User: How can a binder cover exposed hydrophobic side chains while satisfying the charges around them? That is the problem on a mostly helical face of a DUF86 domain-containing protein from the Microgenomates group.

Target: MLDRGMIDKRITKIQQELRYLEDFQDFTFDDVAKDYKTHHVVERIIEVVVGYAIDINQHLIVEQGKGNLPFDFKESFLLLEGLGIYPKEFAEKISKSVGLRNILVHGYTKLDEKKFYSSIKDCYRDYTQYCRYIIDYLKKTS

Starting minibinder: MLEEAIKEIKELFDKYGIKYKYVQELYDYIMILFKADSKNGKNLYEKLKEVEDKLPIAVLKGKKGKVILLIEANEEDLKEVIEELKKILKNI

This is the structural model for those sequences.
């Protein structure tokens, strides 16, 4: 059974986190990348956004007829295309964000600062669109 | 606690005419977005930047006069930063 309340809560949280991430786009690459506290906050925002999206993905895969959960979080984004949630091109694009945003695997080690800063913009763009696709899908299945 | 510290910071900013979008807990920090386009906002930013290395804070200035201030969200660090904010704002 599709838990719409669970999905709605996670979408709301993602959207709030994206509003914080939007504010960081007005700041210079050097400022965001140089400061440990700023870098840490942005990492946590991205981790929460991606994590909640994976929770939504896994729920939809189980409840909408895929059956088995993938071990690979990247695949969870790809499988939503098979459910008709978004086109293949978007599925491929957003699935790559898991690899770029898996900051927890590296712990507190400093990453390539340019890739980190570009992830702010990509995360904002892609997850804003992700939320739109999920919301539209829920409306169609009402 | 954190709610009391947030309230106190908001009251200080209101008292001294510092325009802000939010003052809130975000993960391990209190995150503040304020504007440095007024006289007092600009002076606050400049003073915070002067002492940034001595306090448990980060201060970033962005486009359109936006300033992000991050403060470590623990009792000891918050007390220290709030006392410094009071000193700065009284002399702004």
């Amino acid at each position: 059974m599709l838990d719409r309340g669970m999905i709605d809560k996670r979408i709301t949280k993602i959207q709030q986190e994206l509003r914080y991430l939007e504010d960081f786009q007005d700041f210079t690459f050097d400022d965001v990348a140089k400061d440990y506290k700023t870098h840490h906050v942005v990492e946590r925002i991205i981790e929460v956004v991606v994590g909640y999206a994976i929770d939504i993905n896994q729920h939809l895969i189980v409840e909408q007829g895929k059956g088995n959960l993938p071990f690979d979080f990247k695949e969870s984004f790809l499988l939503l295309e098979g459910l008709g949630i978004y086109p293949k091109e978007f599925a491929e694009k957003i699935s790559k964000s898991v690899g770029l945003r898996n900051i927890l695997v590296h712990g507190y080690t400093k990453l390539d600062e340019k890739k980190f800063y570009s992830s702010i913009k990509d995360c904002y763009r892609d997850y804003t669109q992700y939320c739109r696709y999920i919301i539209d899908y829920l409306k169609k299945t009402s | 606690m954190l709610e009391e510290a947030i309230k106190e910071i908001k009251e200080l900013f209101d008292k001294y005419g510092i325009k802000y979008k939010y003052v809130q807990e975000l993960y391990d920090y209190i995150m503040i977005l304020f504007k440095a386009d007024s006289k007092n906002g600009k002076n606050l930013y400049e003073k915070l930047k002067e002492v940034e290395d001595k306090l448990p804070i980060a201060v970033l200035k962005g486009k359109k006069g936006k300033v992000i201030l991050l403060i470590e969200a623990n009792e000891e660090d918050l007390k220290e930063v709030i006392e410094e904010l009071k000193k700065i704002l009284k002399n702004i």

Advisor: The binder lays its strands across the target's Y20, F24, F27 and V41, among acidic D23, D26 and D35 and basic K37 and R44. The structures and binding effects are all predictions, not measurements, and may be mistaken. Each step mutates the working design, meaning the best binder so far.

User: Would A58L with E72M make the complex more or less stable?

Advisor: Less stable, by prediction. Both positions still touch the target's K37, but binder L60 and L70 lose target T38. The new leucine meets target D35, whose charge may suit it poorly.

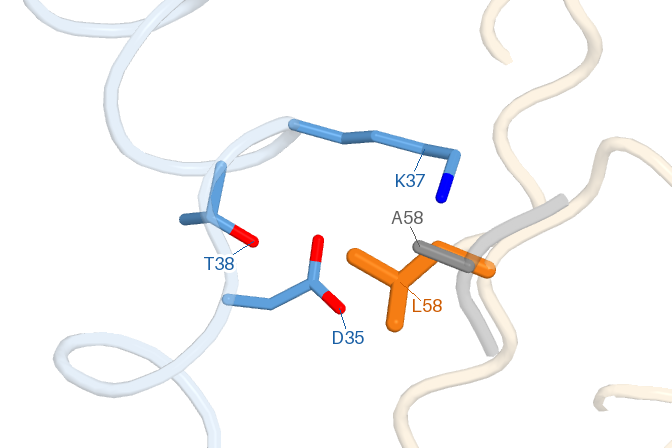
A58L near target D35, K37 and T38, with the old side chain gray, the new orange and target residues blue. Only one of the repeated predictions is pictured each time, with dashes for its possible hydrogen bonds; the discussion ignores those that don't recur across predictions.

User: Would a variant with Y27L, K66H and V67G bind better or worse?

Advisor: Far worse in the prediction, with no reliable placement of the binder. Its Y27 originally hydrogen-bonds to target E17, and its K66 pairs with target D23 and D26. Losing these could matter, as could a flexible glycine within a strand.

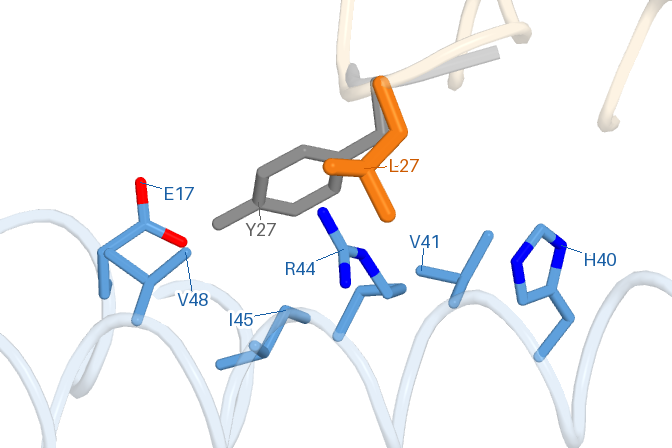
Y27L near target E17, R44, I45 and V48.

User: Would binding suffer with L33Y?

Advisor: Yes, predicted binding suffers. Either side chain rests against target D23, so the contacts don't explain the loss.

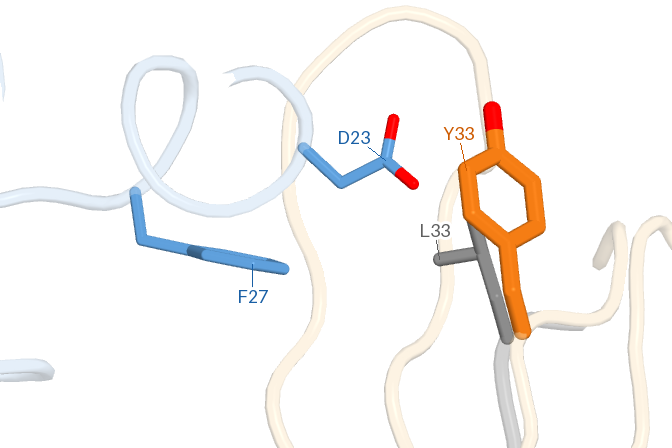
L33Y beside target D23 and F27.

User: If L60M and I68V were the only differences, would binding stay the same?

Advisor: No, it is expected to decrease. Methionine keeps leucine's partners, but the shorter valine loses target F24, and binder K63 loses its backbone hydrogen bond to target D26. Thinner coverage of the aromatic patch may contribute.

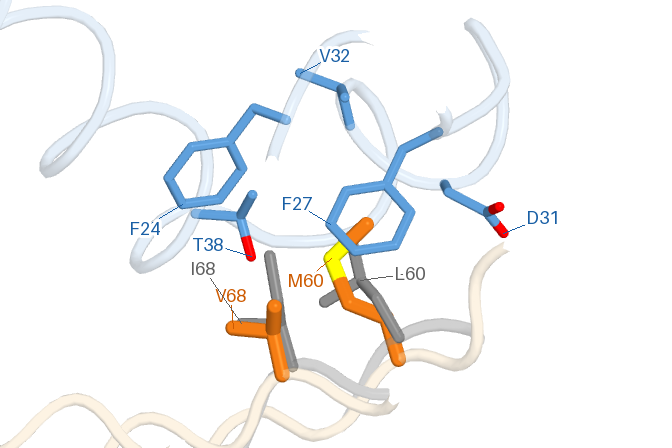
L60M and I68V near target F24, F27 and D31.

User: How does stability fare with Y27I and K63G?

Advisor: The modelled complex is less stable. Isoleucine keeps target R44 but gives up target E17, I45 and V48. Glycine retains the backbone bond to target D26 without lysine's packing. Either loss could be responsible.

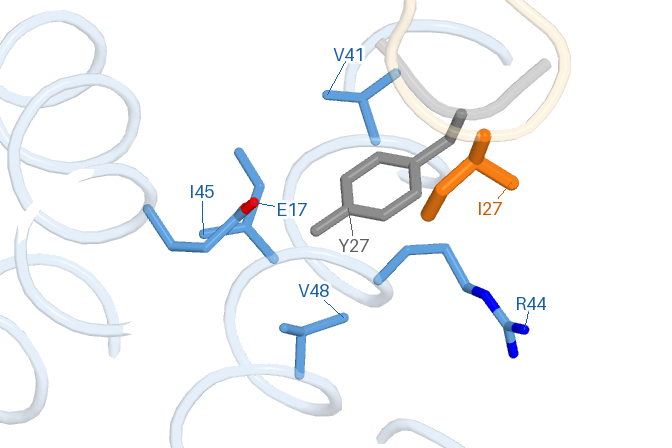
Y27I near target E17, R44, I45 and V48.

User: Is binding better or worse with Y22V and E52P?

Advisor: It is predicted to be far worse, and the docking becomes uncertain. Binder Y22 had covered target Y20 and hydrogen-bonded to target D23. Valine lacks both ring and hydroxyl, while proline may disrupt the binder's second helix.

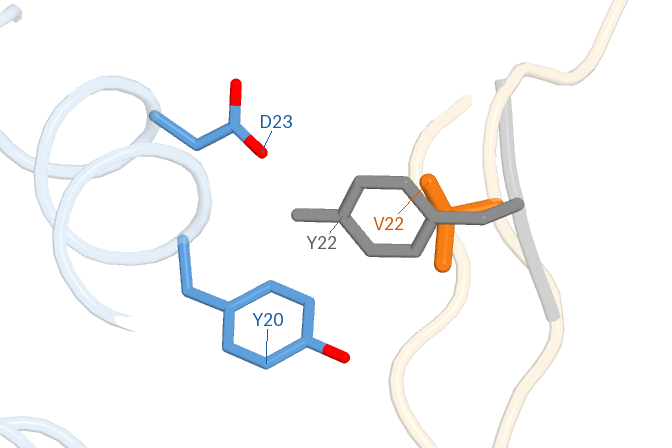
Y22V beside target Y20 and D23.

User: Would V67A, L70R and E72A hurt binding?

Advisor: No, computed binding holds steady, so they aren't adopted. Arginine trades contact with target T38 and V41 for a salt bridge to target D35, but sits near the target's positive K37. Binder A72 loses K37, and position 67 stays peripheral. Gains and losses plausibly cancel.

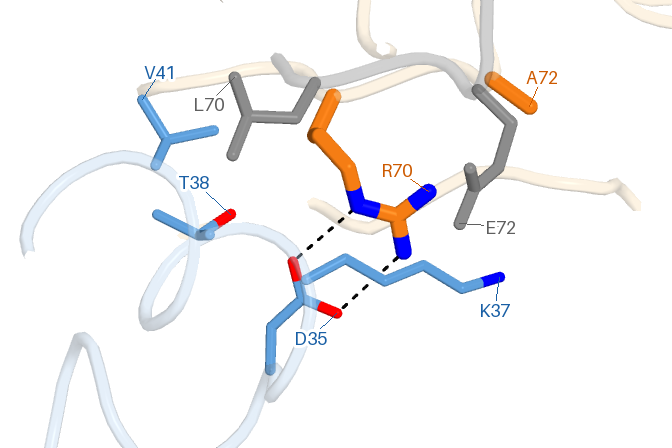
L70R and E72A near target D35, K37 and T38.

User: With M31E alone, would binding be unchanged?

Advisor: No, predicted binding falls sharply, leaving no trustworthy arrangement. Methionine on the binder's second strand lies against target F24. Glutamate there would probably have to shed water without finding a charged partner.

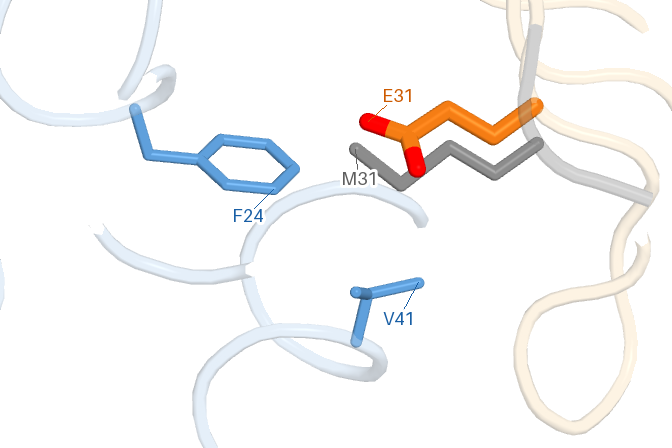
M31E near target F24 and V41.

User: Does D28Q leave the complex more or less stable?

Advisor: About equally stable, as modelled. Both loop residues touch target H40, suggesting that this contact needs no negative charge. The working design stays put.

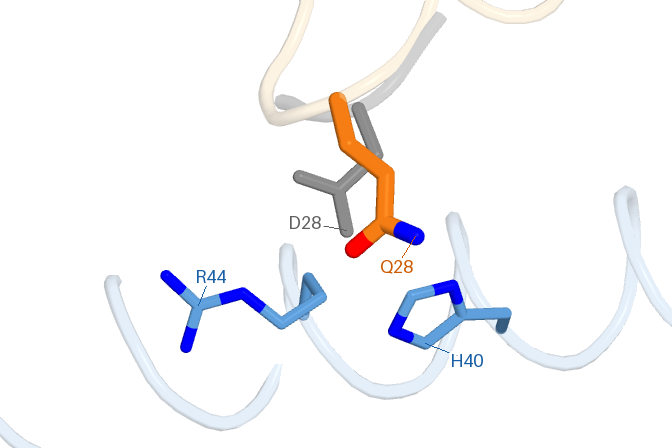
D28Q beside target H40 and R44.

User: Would Y29I with K61D bind better or worse?

Advisor: Neither, in the prediction, so both are left out. Isoleucine keeps tyrosine's packing against target K37, H40 and V41 but loses the hydrogen bond to H40. New bonds elsewhere, to target H40 and Y36, may compensate. Binder position 61 only grazes the target.

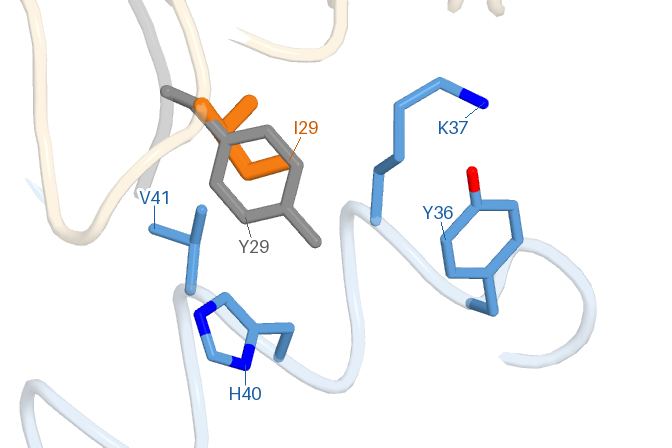
Y29I near target K37, H40 and V41.

User: Would A58S cost any binding?

Advisor: No, predicted binding improves greatly, and A58S enters the working design. On the third strand, serine keeps alanine's contact with target K37 and adds a hydrogen bond to target D35, which binder L60 now touches too. A small hydroxyl seems to satisfy this carboxylate without crowding it.

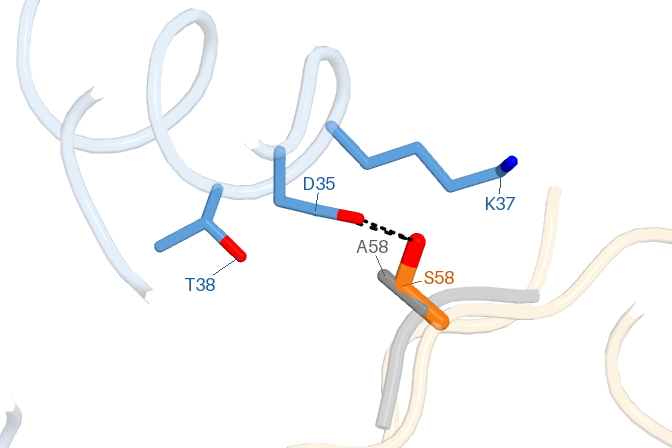
A58S near target D35, K37 and T38.

User: Would binding remain the same on adding D28E, L60A and I68L?

Advisor: No, it is predicted to increase, and all three carry forward. The longer glutamate keeps target H40 and reaches target R44 for a salt bridge. Alanine still touches target F27 and D31, though no longer D35, and leucine keeps target F24 and F27. The bridge may help, but no mutation is isolated.

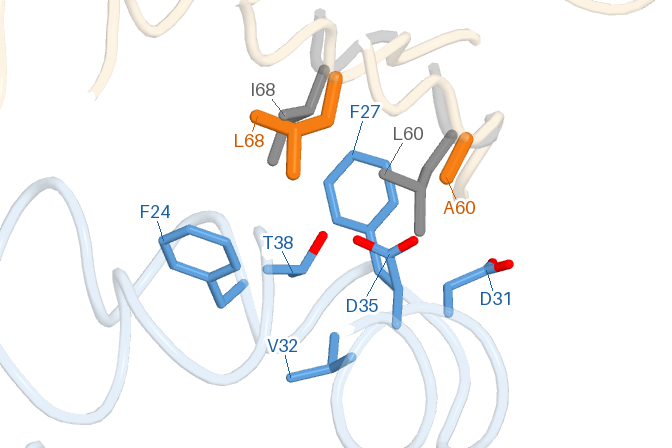
L60A and I68L near target F24, F27 and D31.

User: What do L26V and K61Y do to stability?

Advisor: The computed complex is more stable, and both are kept. Valine preserves leucine's contacts with target Y20, V41 and I45, while neighbouring binder Y27 gains packing against target E17. Binder position 61 remains marginal, so the contacts offer no clear cause.

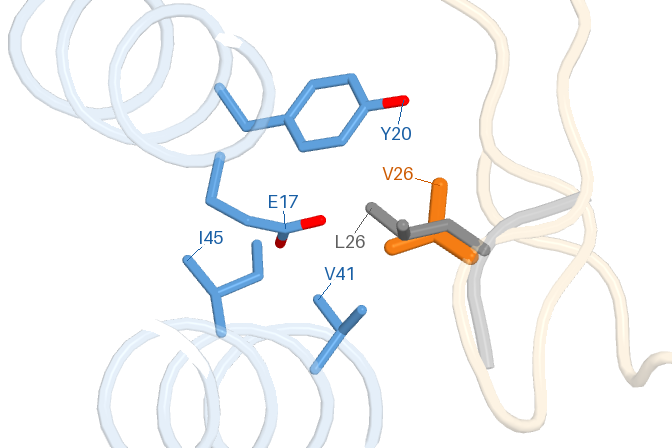
L26V among target Y20, V41 and I45.

User: Would K21R bind better or worse than the working design?

Advisor: About the same, by prediction, so lysine stays. Arginine loses some packing but keeps the salt bridge to target D23, suggesting either positive side chain serves.

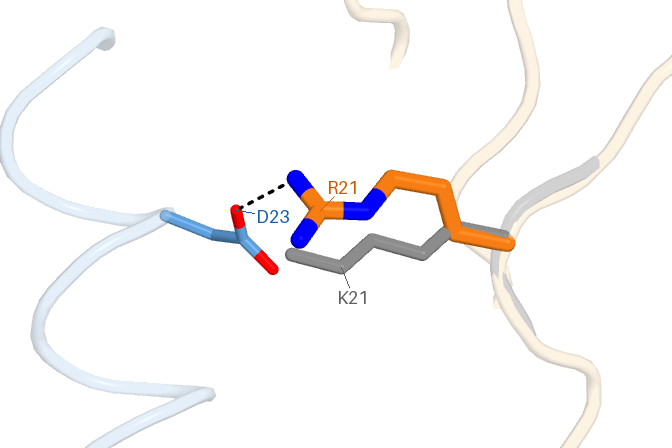
K21R beside target D23.

User: Would Y27H weaken binding?

Advisor: No, it is expected to hold steady, and tyrosine is retained. Histidine also hydrogen-bonds to target E17 and lies against target R44, I45 and V48. A ring with a hydrogen-bond donor apparently does both jobs, unlike the earlier isoleucine.

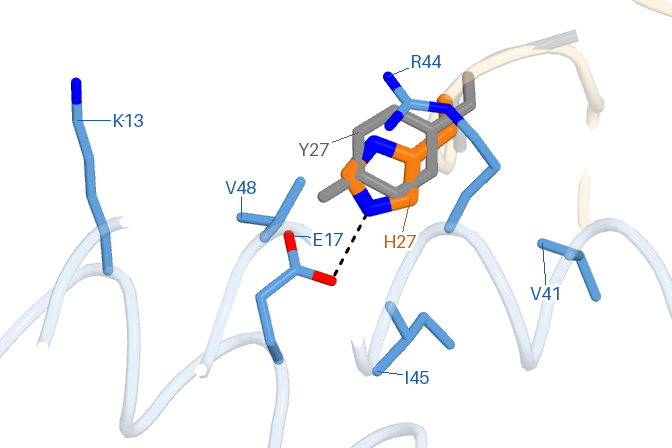
Y27H near target E17, R44, I45 and V48.

User: With Q24E, Y27H and E28G together, is binding the same?

Advisor: Yes, predicted binding is about level, and none is adopted. Glycine gives up target H40 and the R44 bridge, while histidine preserves tyrosine's contacts. Binder E24 keeps the hydrogen bond to target Y20 and adds a bridge to target R19, perhaps offsetting the loss.

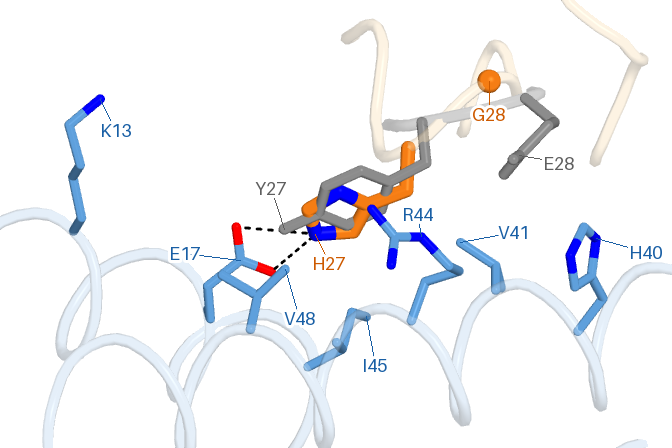
Y27H and E28G near target E17, H40 and R44.

User: Would L68R, L70I and E72Q stabilize or destabilize the complex?

Advisor: They destabilize it in the prediction. Arginine keeps target F24 and F27 and hydrogen-bonds to target T38, isoleucine adds target V41, and glutamine slips away from target K37. Binder V26 meanwhile loses target V41 and I45. That loss, or a charge on the aromatic patch, may outweigh the gains.

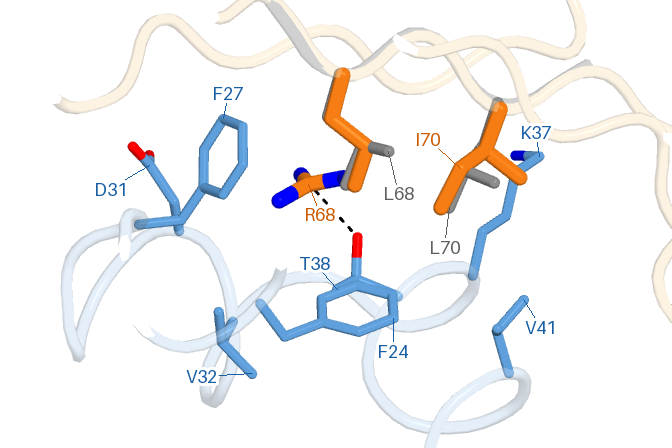
L68R and L70I near target F24, F27, T38 and V41.

User: How would a variant carrying Q24M, A60L and K63M bind compared with the working design?

Advisor: Far worse, as computed. Binder M24 touches target Y20 without glutamine's hydrogen bond, leucine adds target T38, and binder M63 keeps the backbone bond to target D26. Binder K66 loses its bridge to target D23. Lost polar interactions may contribute, but the mutations can't be separated.

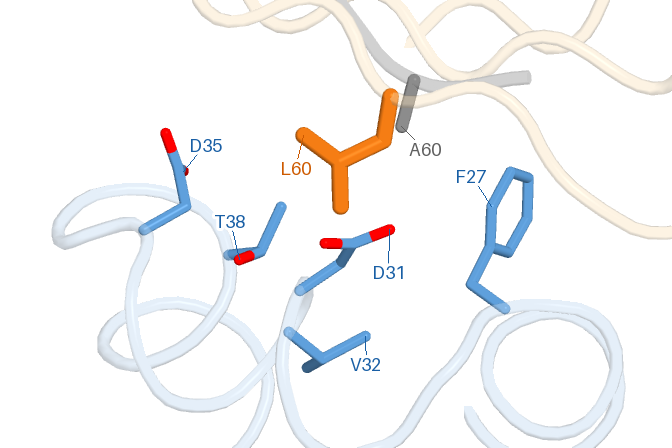
A60L near target F27, D31 and T38.

User: Which design comes out best, and what does this target want?

Advisor: The best carries L26V, D28E, A58S, L60A, K61Y and I68L. It is predicted to bind far better than the start, with a confidently modelled interface.

Final sequence: MLEEAIKEIKELFDKYGIKYKYVQEVYEYIMILFKADSKNGKNLYEKLKEVEDKLPISVAYGKKGKVLLLIEANEEDLKEVIEELKKILKNI

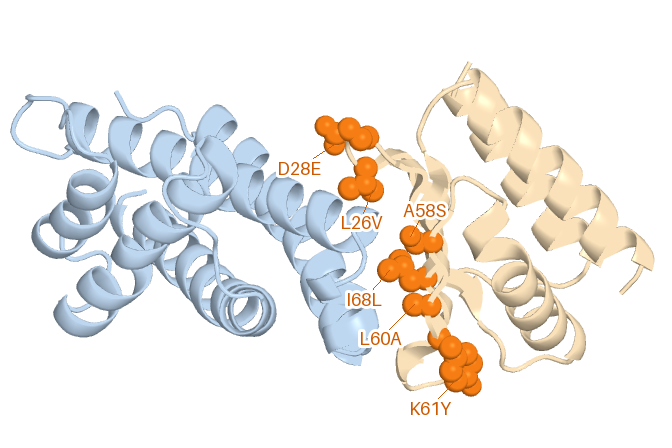
The final complex, with the target pale blue, the binder pale orange and mutated side chains as orange spheres.

The predictions favor a hydrophobic centre, with binder V26, M31, L33 and L68 covering target Y20, F24, F27, V41 and I45. Around it they favor polar partners, most clearly a small hydroxyl at binder position 58 for target D35. Binder position 27 suits a hydrogen-bonding ring facing target E17, and position 21 a positive charge facing target D23.

Less certainly, since these mutations come in groups, they favor binder Y22 and Q24 beside target Y20, binder K66 for target D23 and D26, binder E28 for target R44, and a small residue at binder position 60.

They disfavor charge against the target's aromatic patch, especially glutamate at binder position 31, as well as tyrosine at binder position 33 and combinations that strip hydrogen bonds or salt bridges from the rim without replacing them.